Biochemist: Which surface of nitrogen regulatory protein P-II does this antibody Fv cover?

The target sequence is: MKLIIAYIQPHRLENVKKCLAEQDVAKMSVTNSLGCGAQAGYHESYRGVQFDVNLLKKVRIEIAVNDEFVKKTIDAIIKGAKTGNIGDGKIFIINLEECIRIRTGETGNDAIG

The starting Fv is: VH: EVQLVESGGGLVQPGGSLRLSCAASGFTDIYYTDHWVRQAPGKGLEWVASIYAPINLKSYADSVKGRFTISADTSKNTAYLQMNSLRAEDTAVYYCARSGGNYLAYWGQGTLVTVSS VL: DIQMTQSPSSLSASVGDRVTITCRASQSIRKFLAWYQQKPGKAPKLLIYSASNLQSGVPSRFSGSRSGTDFTLTISSLQPEDFATYYCQQSYSLSDTFGQGTKVEIK

This is the structural model for those sequences.
Amino acid sequence: MKLIIAYIQPHRLENVKKCLAEQDVAKMSVTNSLGCGAQAGYHESYRGVQFDVNLLKKVRIEIAVNDEFVKKTIDAIIKGAKTGNIGDGKIFIINLEECIRIRTGETGNDAIG
Amino acid sequence: EVQLVESGGGLVQPGGSLRLSCAASGFTDIYYTDHWVRQAPGKGLEWVASIYAPINLKSYADSVKGRFTISADTSKNTAYLQMNSLRAEDTAVYYCARSGGNYLAYWGQGTLVTVSS
Amino acid sequence: DIQMTQSPSSLSASVGDRVTITCRASQSIRKFLAWYQQKPGKAPKLLIYSASNLQSGVPSRFSGSRSGTDFTLTISSLQPEDFATYYCQQSYSLSDTFGQGTKVEIK
Repeated sequence: MKLIIAYIQPHRLENVKKCLAEQDVAKMSVTNSLGCGAQAGYHESYRGVQFDVNLLKKVRIEIAVNDEFVKKTIDAIIKGAKTGNIGDGKIFIINLEECIRIRTGETGNDAIG
Repeated sequence: EVQLVESGGGLVQPGGSLRLSCAASGFTDIYYTDHWVRQAPGKGLEWVASIYAPINLKSYADSVKGRFTISADTSKNTAYLQMNSLRAEDTAVYYCARSGGNYLAYWGQGTLVTVSS
Repeated sequence: DIQMTQSPSSLSASVGDRVTITCRASQSIRKFLAWYQQKPGKAPKLLIYSASNLQSGVPSRFSGSRSGTDFTLTISSLQPEDFATYYCQQSYSLSDTFGQGTKVEIK
């Protein structure tokens, strides 16, 4: 079991959702986030004042999968999110010790489904 | 033009070792799985091992677990199959194959491994 | 490992015949099944992916279908170049297991 966490460009979310659906990966959690990376933000003006914006909008996707779907999930996220430019994001892959379905008490691979 | 080329096959005695190589060329995708599939003379296809290159996620057929090790050197675009404790039933043509998804779209020509005294 | 049981093991057919090959999975593999064609002395060739999708460059007389854990490869009108051995392969699990193969021979 793995937990896959991806930070992607907001405008790529719909492409990623499409690619995940093609791989029969339907379950995910999506949140907005602000991130800082090698781009170091951008300059912005407000009422004539120049300032730096050091945090950029990102979308955080969380997907828990059994091992047979790890490759499929990673491939789908990359296919949907990759532009080739700096700022495409990152995927973090974490071993899951346990998953519990709250309604039934199912554990492990059965809880993920 | 993409190409997979196997090498390292040959004649080896039972209990011996052999290392197969699969050199890939012309591929631009860095997210791929390399596979070894074998075919004994007059027999069907048998999947042997796979490696998903991005995270070194490996899997093995039960018949080779503990004896064979798959690896990849992404800087050389090459996958390897280290075969130890070889048996007569390991005699086969060994194909490498590459998938960018779930399916083996690209195949090499095969290399013959003969395990015989 | 998920076992893939292919039937028949061989069949004889004439040019123009409709040919059907069945593959059964030992458990659910959803749509993660492929069909391959292999001619003697050659590497296998991908025909069908995701149970029913035709690979680029493959003639439209080839089709695939799924009913639960049963998968079918159909050749609607057999041609001389279709005499070969056919394999199914599951890619649901990390163990990419093949069926035993079906040899299609001239009658």

Structural biologist: A mostly helical patch, centered on target residues E22 to D24 and D67 to I78. The heavy chain lies over K71, I74, D75 and I78, and the light chain over D24, E68, F69 and K72. I prefix antibody residues with heavy or light and number them sequentially along each chain. All structures and binding effects here are computed estimates, untested by experiment.

Biochemist: Heavy N102 hydrogen-bonds to target Q23 and rests against K72. What does heavy N102L do?

Structural biologist: It is predicted to be strongly deleterious, and no reliable binding mode emerges. Leucine has a similar size but no amide, so the lost hydrogen bond is a plausible cause.

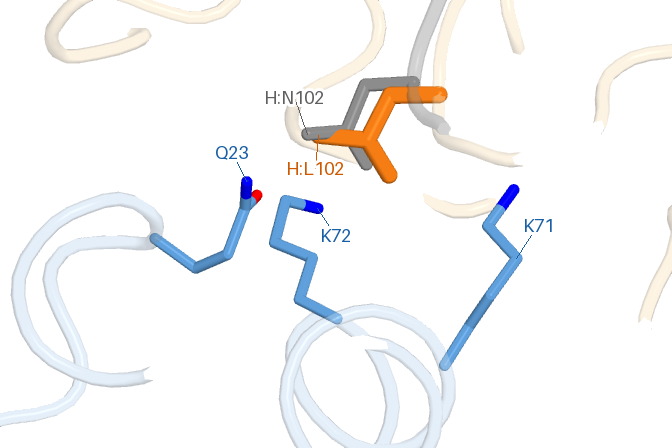
Heavy N102L is shown with the old side chain gray, the new one orange, and target Q23, K71 and K72 blue. These views use one predicted model apiece and draw its polar contacts as dashes; only those that persist from model to model count as bonds in the text.

Biochemist: And light F32L? That ring contacts target Q23, D24, F69 and K72.

Structural biologist: The calculation strongly disfavors it and cannot place the antibody with confidence. Leucine probably cannot reproduce the broad, flat face that spans both target segments.

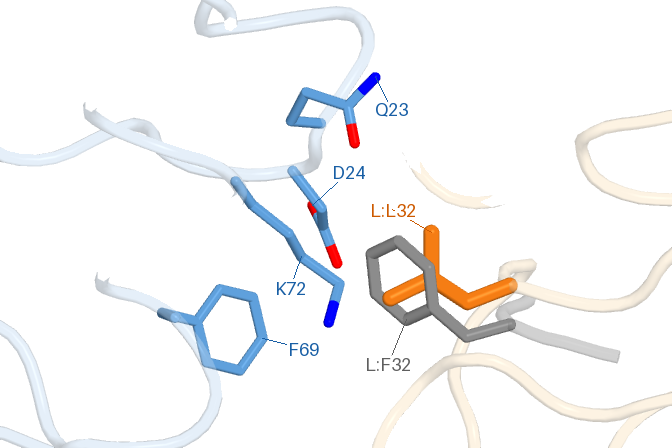
Light F32L appears with target Q23, D24, F69 and K72.

Biochemist: What about heavy T33E+Y52W+I55Y+S99Q? Heavy T33 and S99 graze target K71, heavy Y52 contacts K71 and I74 and hydrogen-bonds to D75, and heavy I55 meets I93.

Structural biologist: This design is expected to hurt badly, leaving no trustworthy complex. Four larger side chains may crowd the interface, but none can be blamed individually.

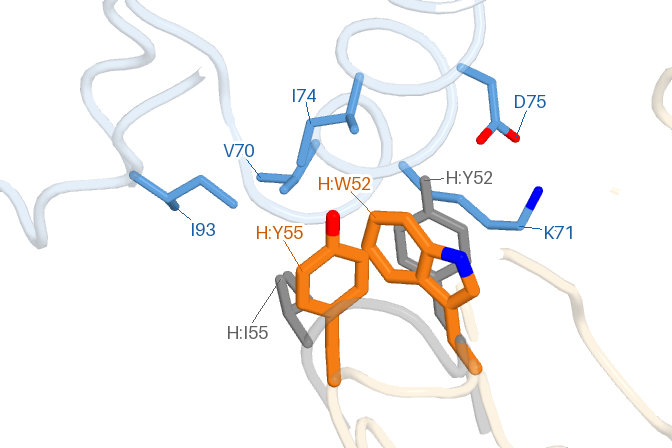
Heavy Y52W+I55Y is drawn with target V70, K71, I74, D75 and I93.

Biochemist: Light R30 lies against target D24 and F69 and hydrogen-bonds to the D24 backbone. How does light R30G fare?

Structural biologist: It is predicted to be neutral, so the parent sequence stays. Glycine only brushes D24, suggesting that the arginine's contacts bring little net gain in this background.

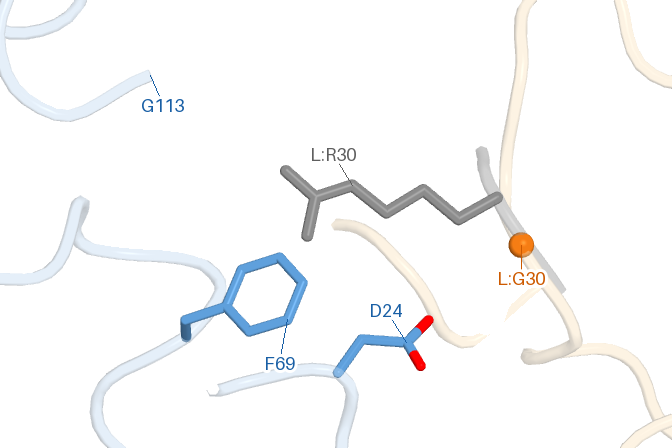
Light R30G is shown near target D24, F69 and G113.

Biochemist: Consider heavy G101R+N102A + light F32W+S93D. The heavy G101 backbone hydrogen-bonds to target K71, heavy N102 and light F32 both touch Q23 and K72, and light S93 skims E68.

Structural biologist: The set is computed to be highly unfavorable, with no dependable arrangement to inspect. It alters two positions that already look sensitive, which may be enough to explain it.

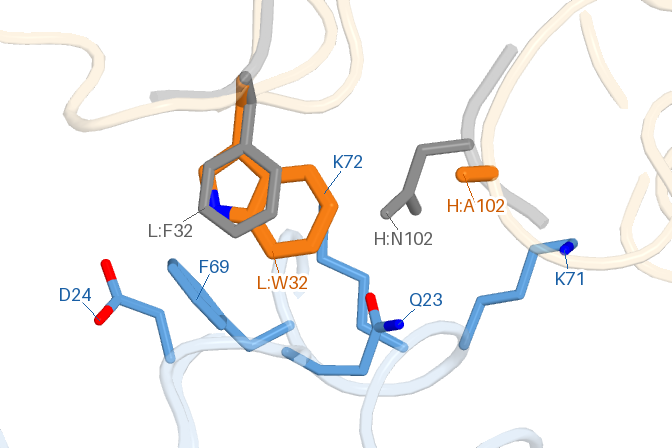
Light F32W + heavy N102A appears with target Q23, D24, F69, K71 and K72.

Biochemist: How about heavy I30K+Y31F+T33W+K58T? Heavy Y31 rests on target I78 and heavy T33 grazes K71, while the other two have no consistent partner.

Structural biologist: It is predicted to be severely deleterious, and the antibody's placement becomes uncertain. Tryptophan may be too bulky beside K71, though this design does not isolate it.

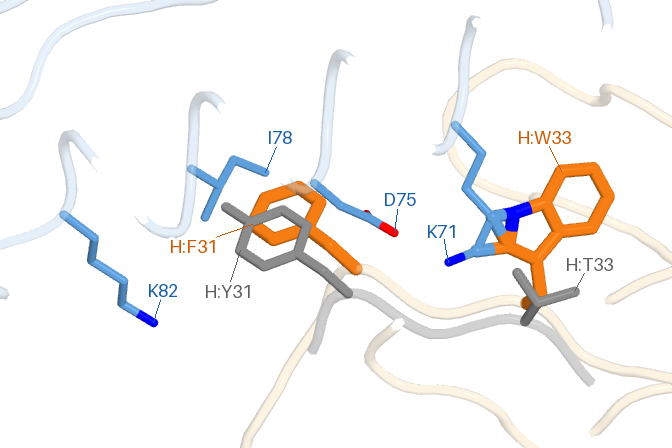
Heavy Y31F+T33W is shown with target K71, D75, I78 and K82.

Biochemist: What of heavy S99E, where the CDR-H3 serine hardly reaches target K71?

Structural biologist: It is predicted to be beneficial and enters the parent sequence. Glutamate forms a salt bridge with K71, probably because it supplies both reach and negative charge. That apparently outweighs lost contacts between heavy N102 and K72, light R30 and the D24 backbone, and light L94 and E68.

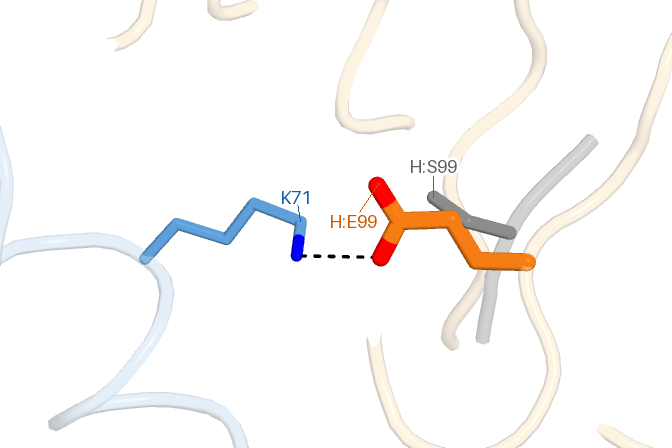
Heavy S99E is drawn beside target K71.

Biochemist: In CDR-H2, heavy Y52 covers target K71, I74 and D75, with a hydrogen bond to the aspartate. What happens with heavy Y52H?

Structural biologist: That mutation is expected to hurt. Histidine keeps the hydrogen bond and the K71 contact but no longer covers I74, and heavy I55 loses its contact with target I93. The hydrogen bond alone seems insufficient without the larger ring's nonpolar surface.

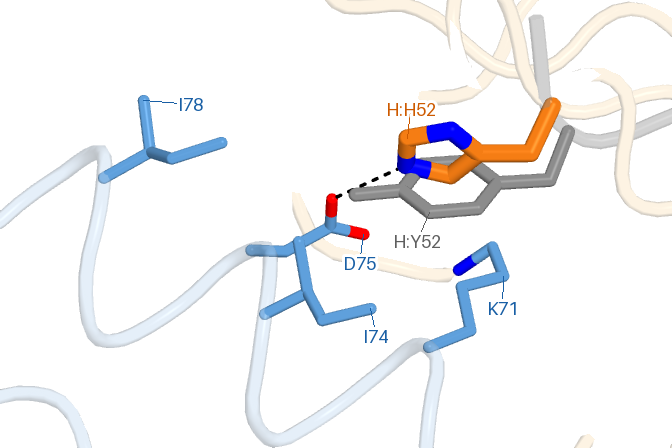
Heavy Y52H appears with target K71, I74, D75 and I78.

Biochemist: How does light F32L behave with heavy E99 in place? Here the ring lies against target D24, F69 and K72.

Structural biologist: Again it is strongly disfavored by the calculation, with no convincing complex. The new salt bridge apparently cannot compensate for losing this aromatic ring.

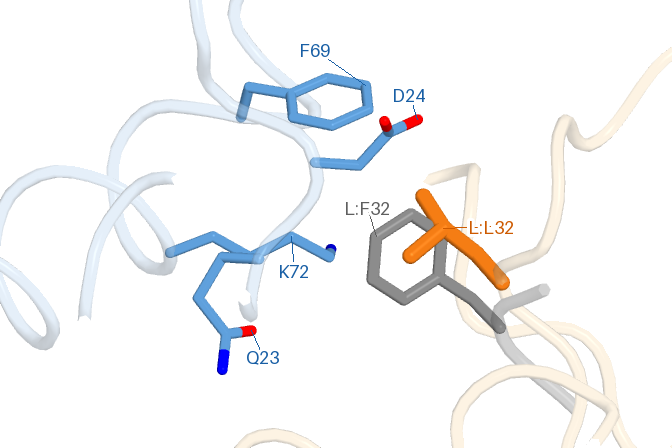
Light F32L is shown among target Q23, D24, F69 and K72.

Biochemist: Take heavy I30V+Y31F + light S93A+L94G. Heavy I30 skims target K82, heavy Y31 contacts I78, light S93 brushes E68, and light L94 just reaches D67 and E68.

Structural biologist: The combination is computed to be unfavorable. Phenylalanine retains I78, valine has no stable partner, and alanine and glycine graze E68. Elsewhere, light R30 loses a salt bridge to D24 and light Y92 a hydrogen bond to E68. Glycine might loosen CDR-L3, but the four effects cannot be separated.

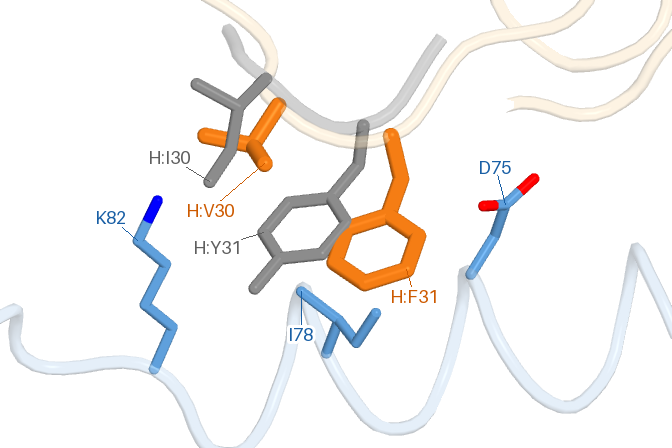
Heavy Y31F+I30V is drawn with target D75, I78 and K82.

Biochemist: Light D96, in CDR-L3, has no consistent contact with the target. What does light D96W do?

Structural biologist: It is expected to help and joins the parent sequence. Tryptophan has no regular target partner either. Heavy N102 regains K72, while light Y92 loses its contacts with E68 and light R30 its hydrogen bond to the target G113 backbone. These shifts do not explain the gain, which may be an indirect effect on loop shape or charge.

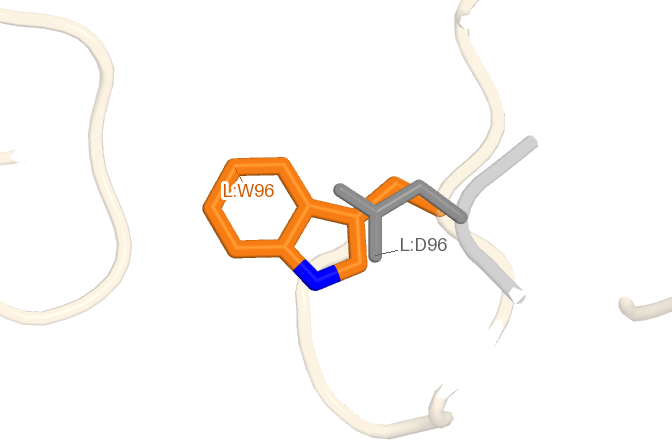
Light D96W is shown with no target residue near enough to draw.

Biochemist: And heavy P54L+L57M+G101S + light S95T? Heavy L57 grazes target K71 and heavy G101 grazes Q23, whereas the other two make no lasting contact.

Structural biologist: The calculation favors this design, and all four mutations pass into the parent sequence. Heavy S101 hydrogen-bonds to Q23, and heavy M57 lightly touches V70, K71 and I74; heavy L54 and light T95 stay clear of the target. Heavy Y31 picks up K82 and light Y92 recovers E68, though heavy Y52 stops resting on D75. The serine hydroxyl is a plausible contributor, but the credit belongs to the set.

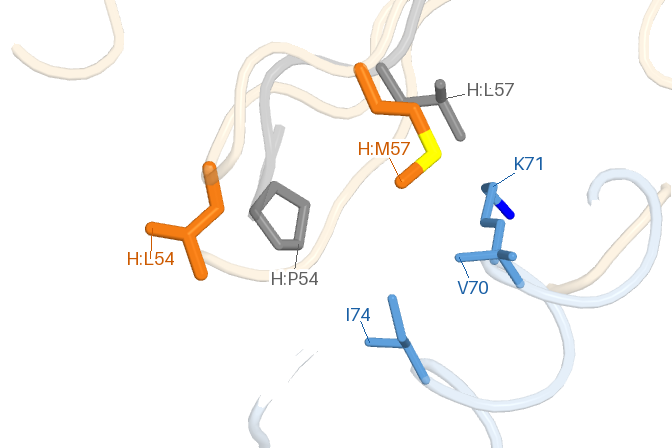
Heavy L57M+P54L appears with target V70, K71 and I74.

Biochemist: Light L94 now sits against target D67 and E68. What is the effect of light L94F?

Structural biologist: It is predicted to be strongly deleterious. Phenylalanine makes only glancing contact with those residues. Its rigid ring probably fits this acidic end of the helix less well than the smaller, branched leucine.

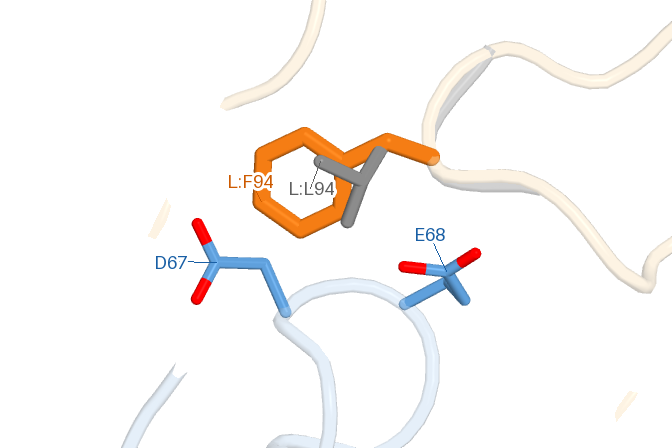
Light L94F is drawn beside target D67 and E68.

Biochemist: What about heavy Y31F by itself? The tyrosine contacts target I78 and K82.

Structural biologist: The change is computed to be neutral and is not kept. Phenylalanine preserves both contacts, so the hydroxyl looks dispensable.

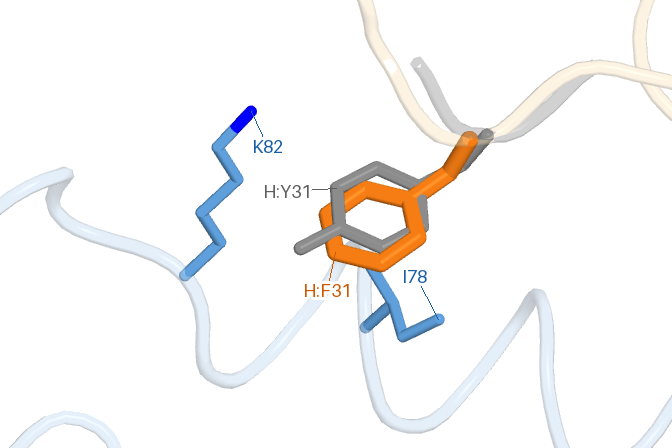
Heavy Y31F is shown with target I78 and K82.

Biochemist: And heavy Y31R, replacing that same ring over target I78 and K82?

Structural biologist: It is expected to make little difference, so tyrosine stays. Arginine keeps I78, gives up K82 and forms a salt bridge with D75. Heavy E99 no longer sits near the like charge of D75, and heavy Y52 and M57 gain contacts with D75 and K71, respectively, while light Y92 loses E68. The gains and losses may simply cancel.

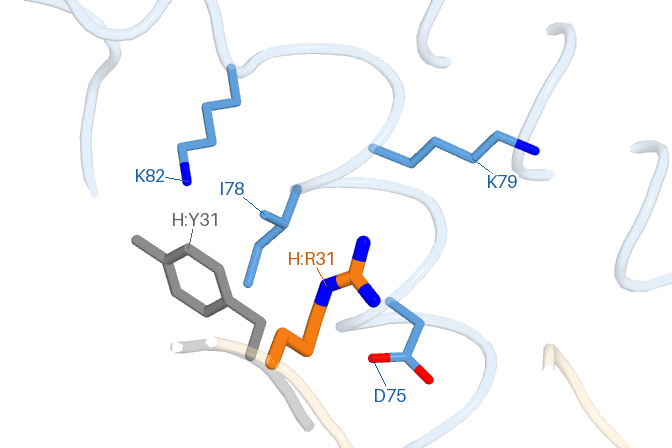
Heavy Y31R appears with target D75, I78, K79 and K82.

Biochemist: Heavy D29 just reaches target K82. How does heavy D29N fare?

Structural biologist: It is predicted to be neutral, leaving the parent sequence unchanged. Asparagine has no persistent contact, which suggests that the charge at this edge contributes little.

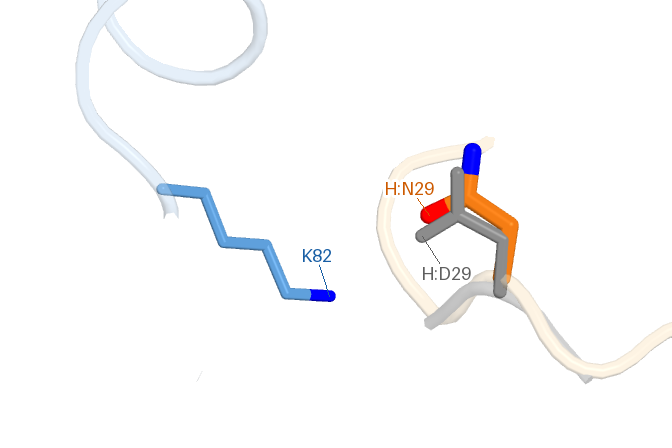
Heavy D29N is drawn near target K82.

Biochemist: Consider heavy T33Y+S101N + light R30M+S91M. Heavy T33 rests on target K71, and heavy S101 hydrogen-bonds to Q23. Light R30 touches F69 and holds D24 by a salt bridge and a hydrogen bond to its backbone, while the light S91 backbone hydrogen-bonds to K72.

Structural biologist: Together they are computed to be very unfavorable. Tyrosine still meets K71 and light M91 keeps the backbone bond, but heavy N101 loses Q23, and light M30 lies on D24 and F69 without polar bonds. Heavy M57 and E99 gain contacts with D67 and K71, whereas heavy Y31 and N102 ease off K82 and K72. Lost polar interactions may contribute, though no single mutation is isolated.

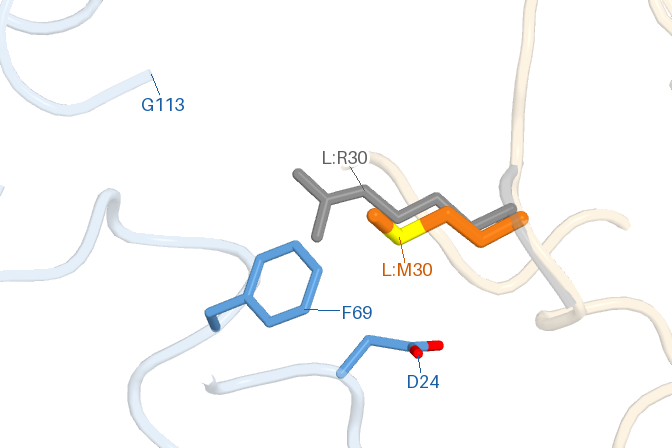
Light R30M is shown with target D24, F69 and G113.

Biochemist: What about heavy D29T+Y31F+M57L + light R30M? Heavy D29 skims target K82, heavy Y31 covers I78 and K82, heavy M57 brushes V70, K71 and I74, and light R30 engages D24 and F69.

Structural biologist: This design is expected to hurt considerably. Heavy T29 and L57 have no steady partners, heavy F31 keeps only I78, and light M30 only rests on D24. Light F32 also loses D24, and light Y92 loses E68. Since heavy Y31F alone is predicted to be neutral, the cost probably comes from the other mutations or their combination.

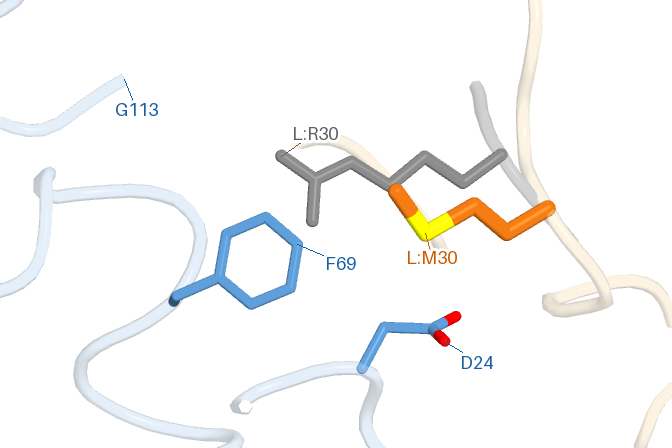
Light R30M appears beside target D24, F69 and G113.

Biochemist: Which design comes out best overall?

Structural biologist: The one carrying heavy P54L+L57M+S99E+G101S + light S95T+D96W. It is computed to be far more favorable than the start, with moderate confidence in the modeled interface.

Its sequence is: VH: EVQLVESGGGLVQPGGSLRLSCAASGFTDIYYTDHWVRQAPGKGLEWVASIYALINMKSYADSVKGRFTISADTSKNTAYLQMNSLRAEDTAVYYCAREGSNYLAYWGQGTLVTVSS VL: DIQMTQSPSSLSASVGDRVTITCRASQSIRKFLAWYQQKPGKAPKLLIYSASNLQSGVPSRFSGSRSGTDFTLTISSLQPEDFATYYCQQSYSLTWTFGQGTKVEIK

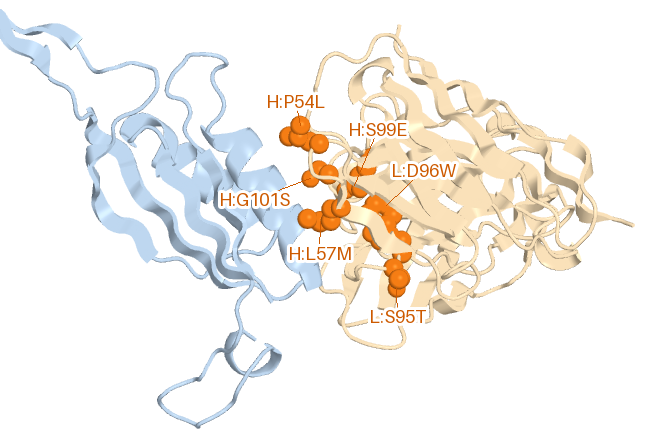
The whole final complex is shown with the target pale blue, the antibody pale orange, and side chains that differ from the start as orange spheres.

Biochemist: So what does this target want from a binder?

Structural biologist: The predictions favor a glutamate at heavy 99 to pair with target K71, and small polar side chains facing Q23: asparagine at heavy 102 and, less certainly, serine at heavy 101. They also favor phenylalanine at light 32 across D24, F69 and K72, tyrosine at heavy 52 over I74, and leucine at light 94 against D67 and E68. The light S91 and Y92 backbones hydrogen-bond to K72 in the model. Tryptophan is preferred to aspartate at light 96, although it makes no direct contact.

Heavy 29 and 31 look tolerant. Light 30 accepts glycine in the starting background, but both designs with methionine there are disfavored. The calculations argue against leucine at heavy 102 or light 32, histidine at heavy 52, phenylalanine at light 94, and combinations that put bulkier side chains around target K71.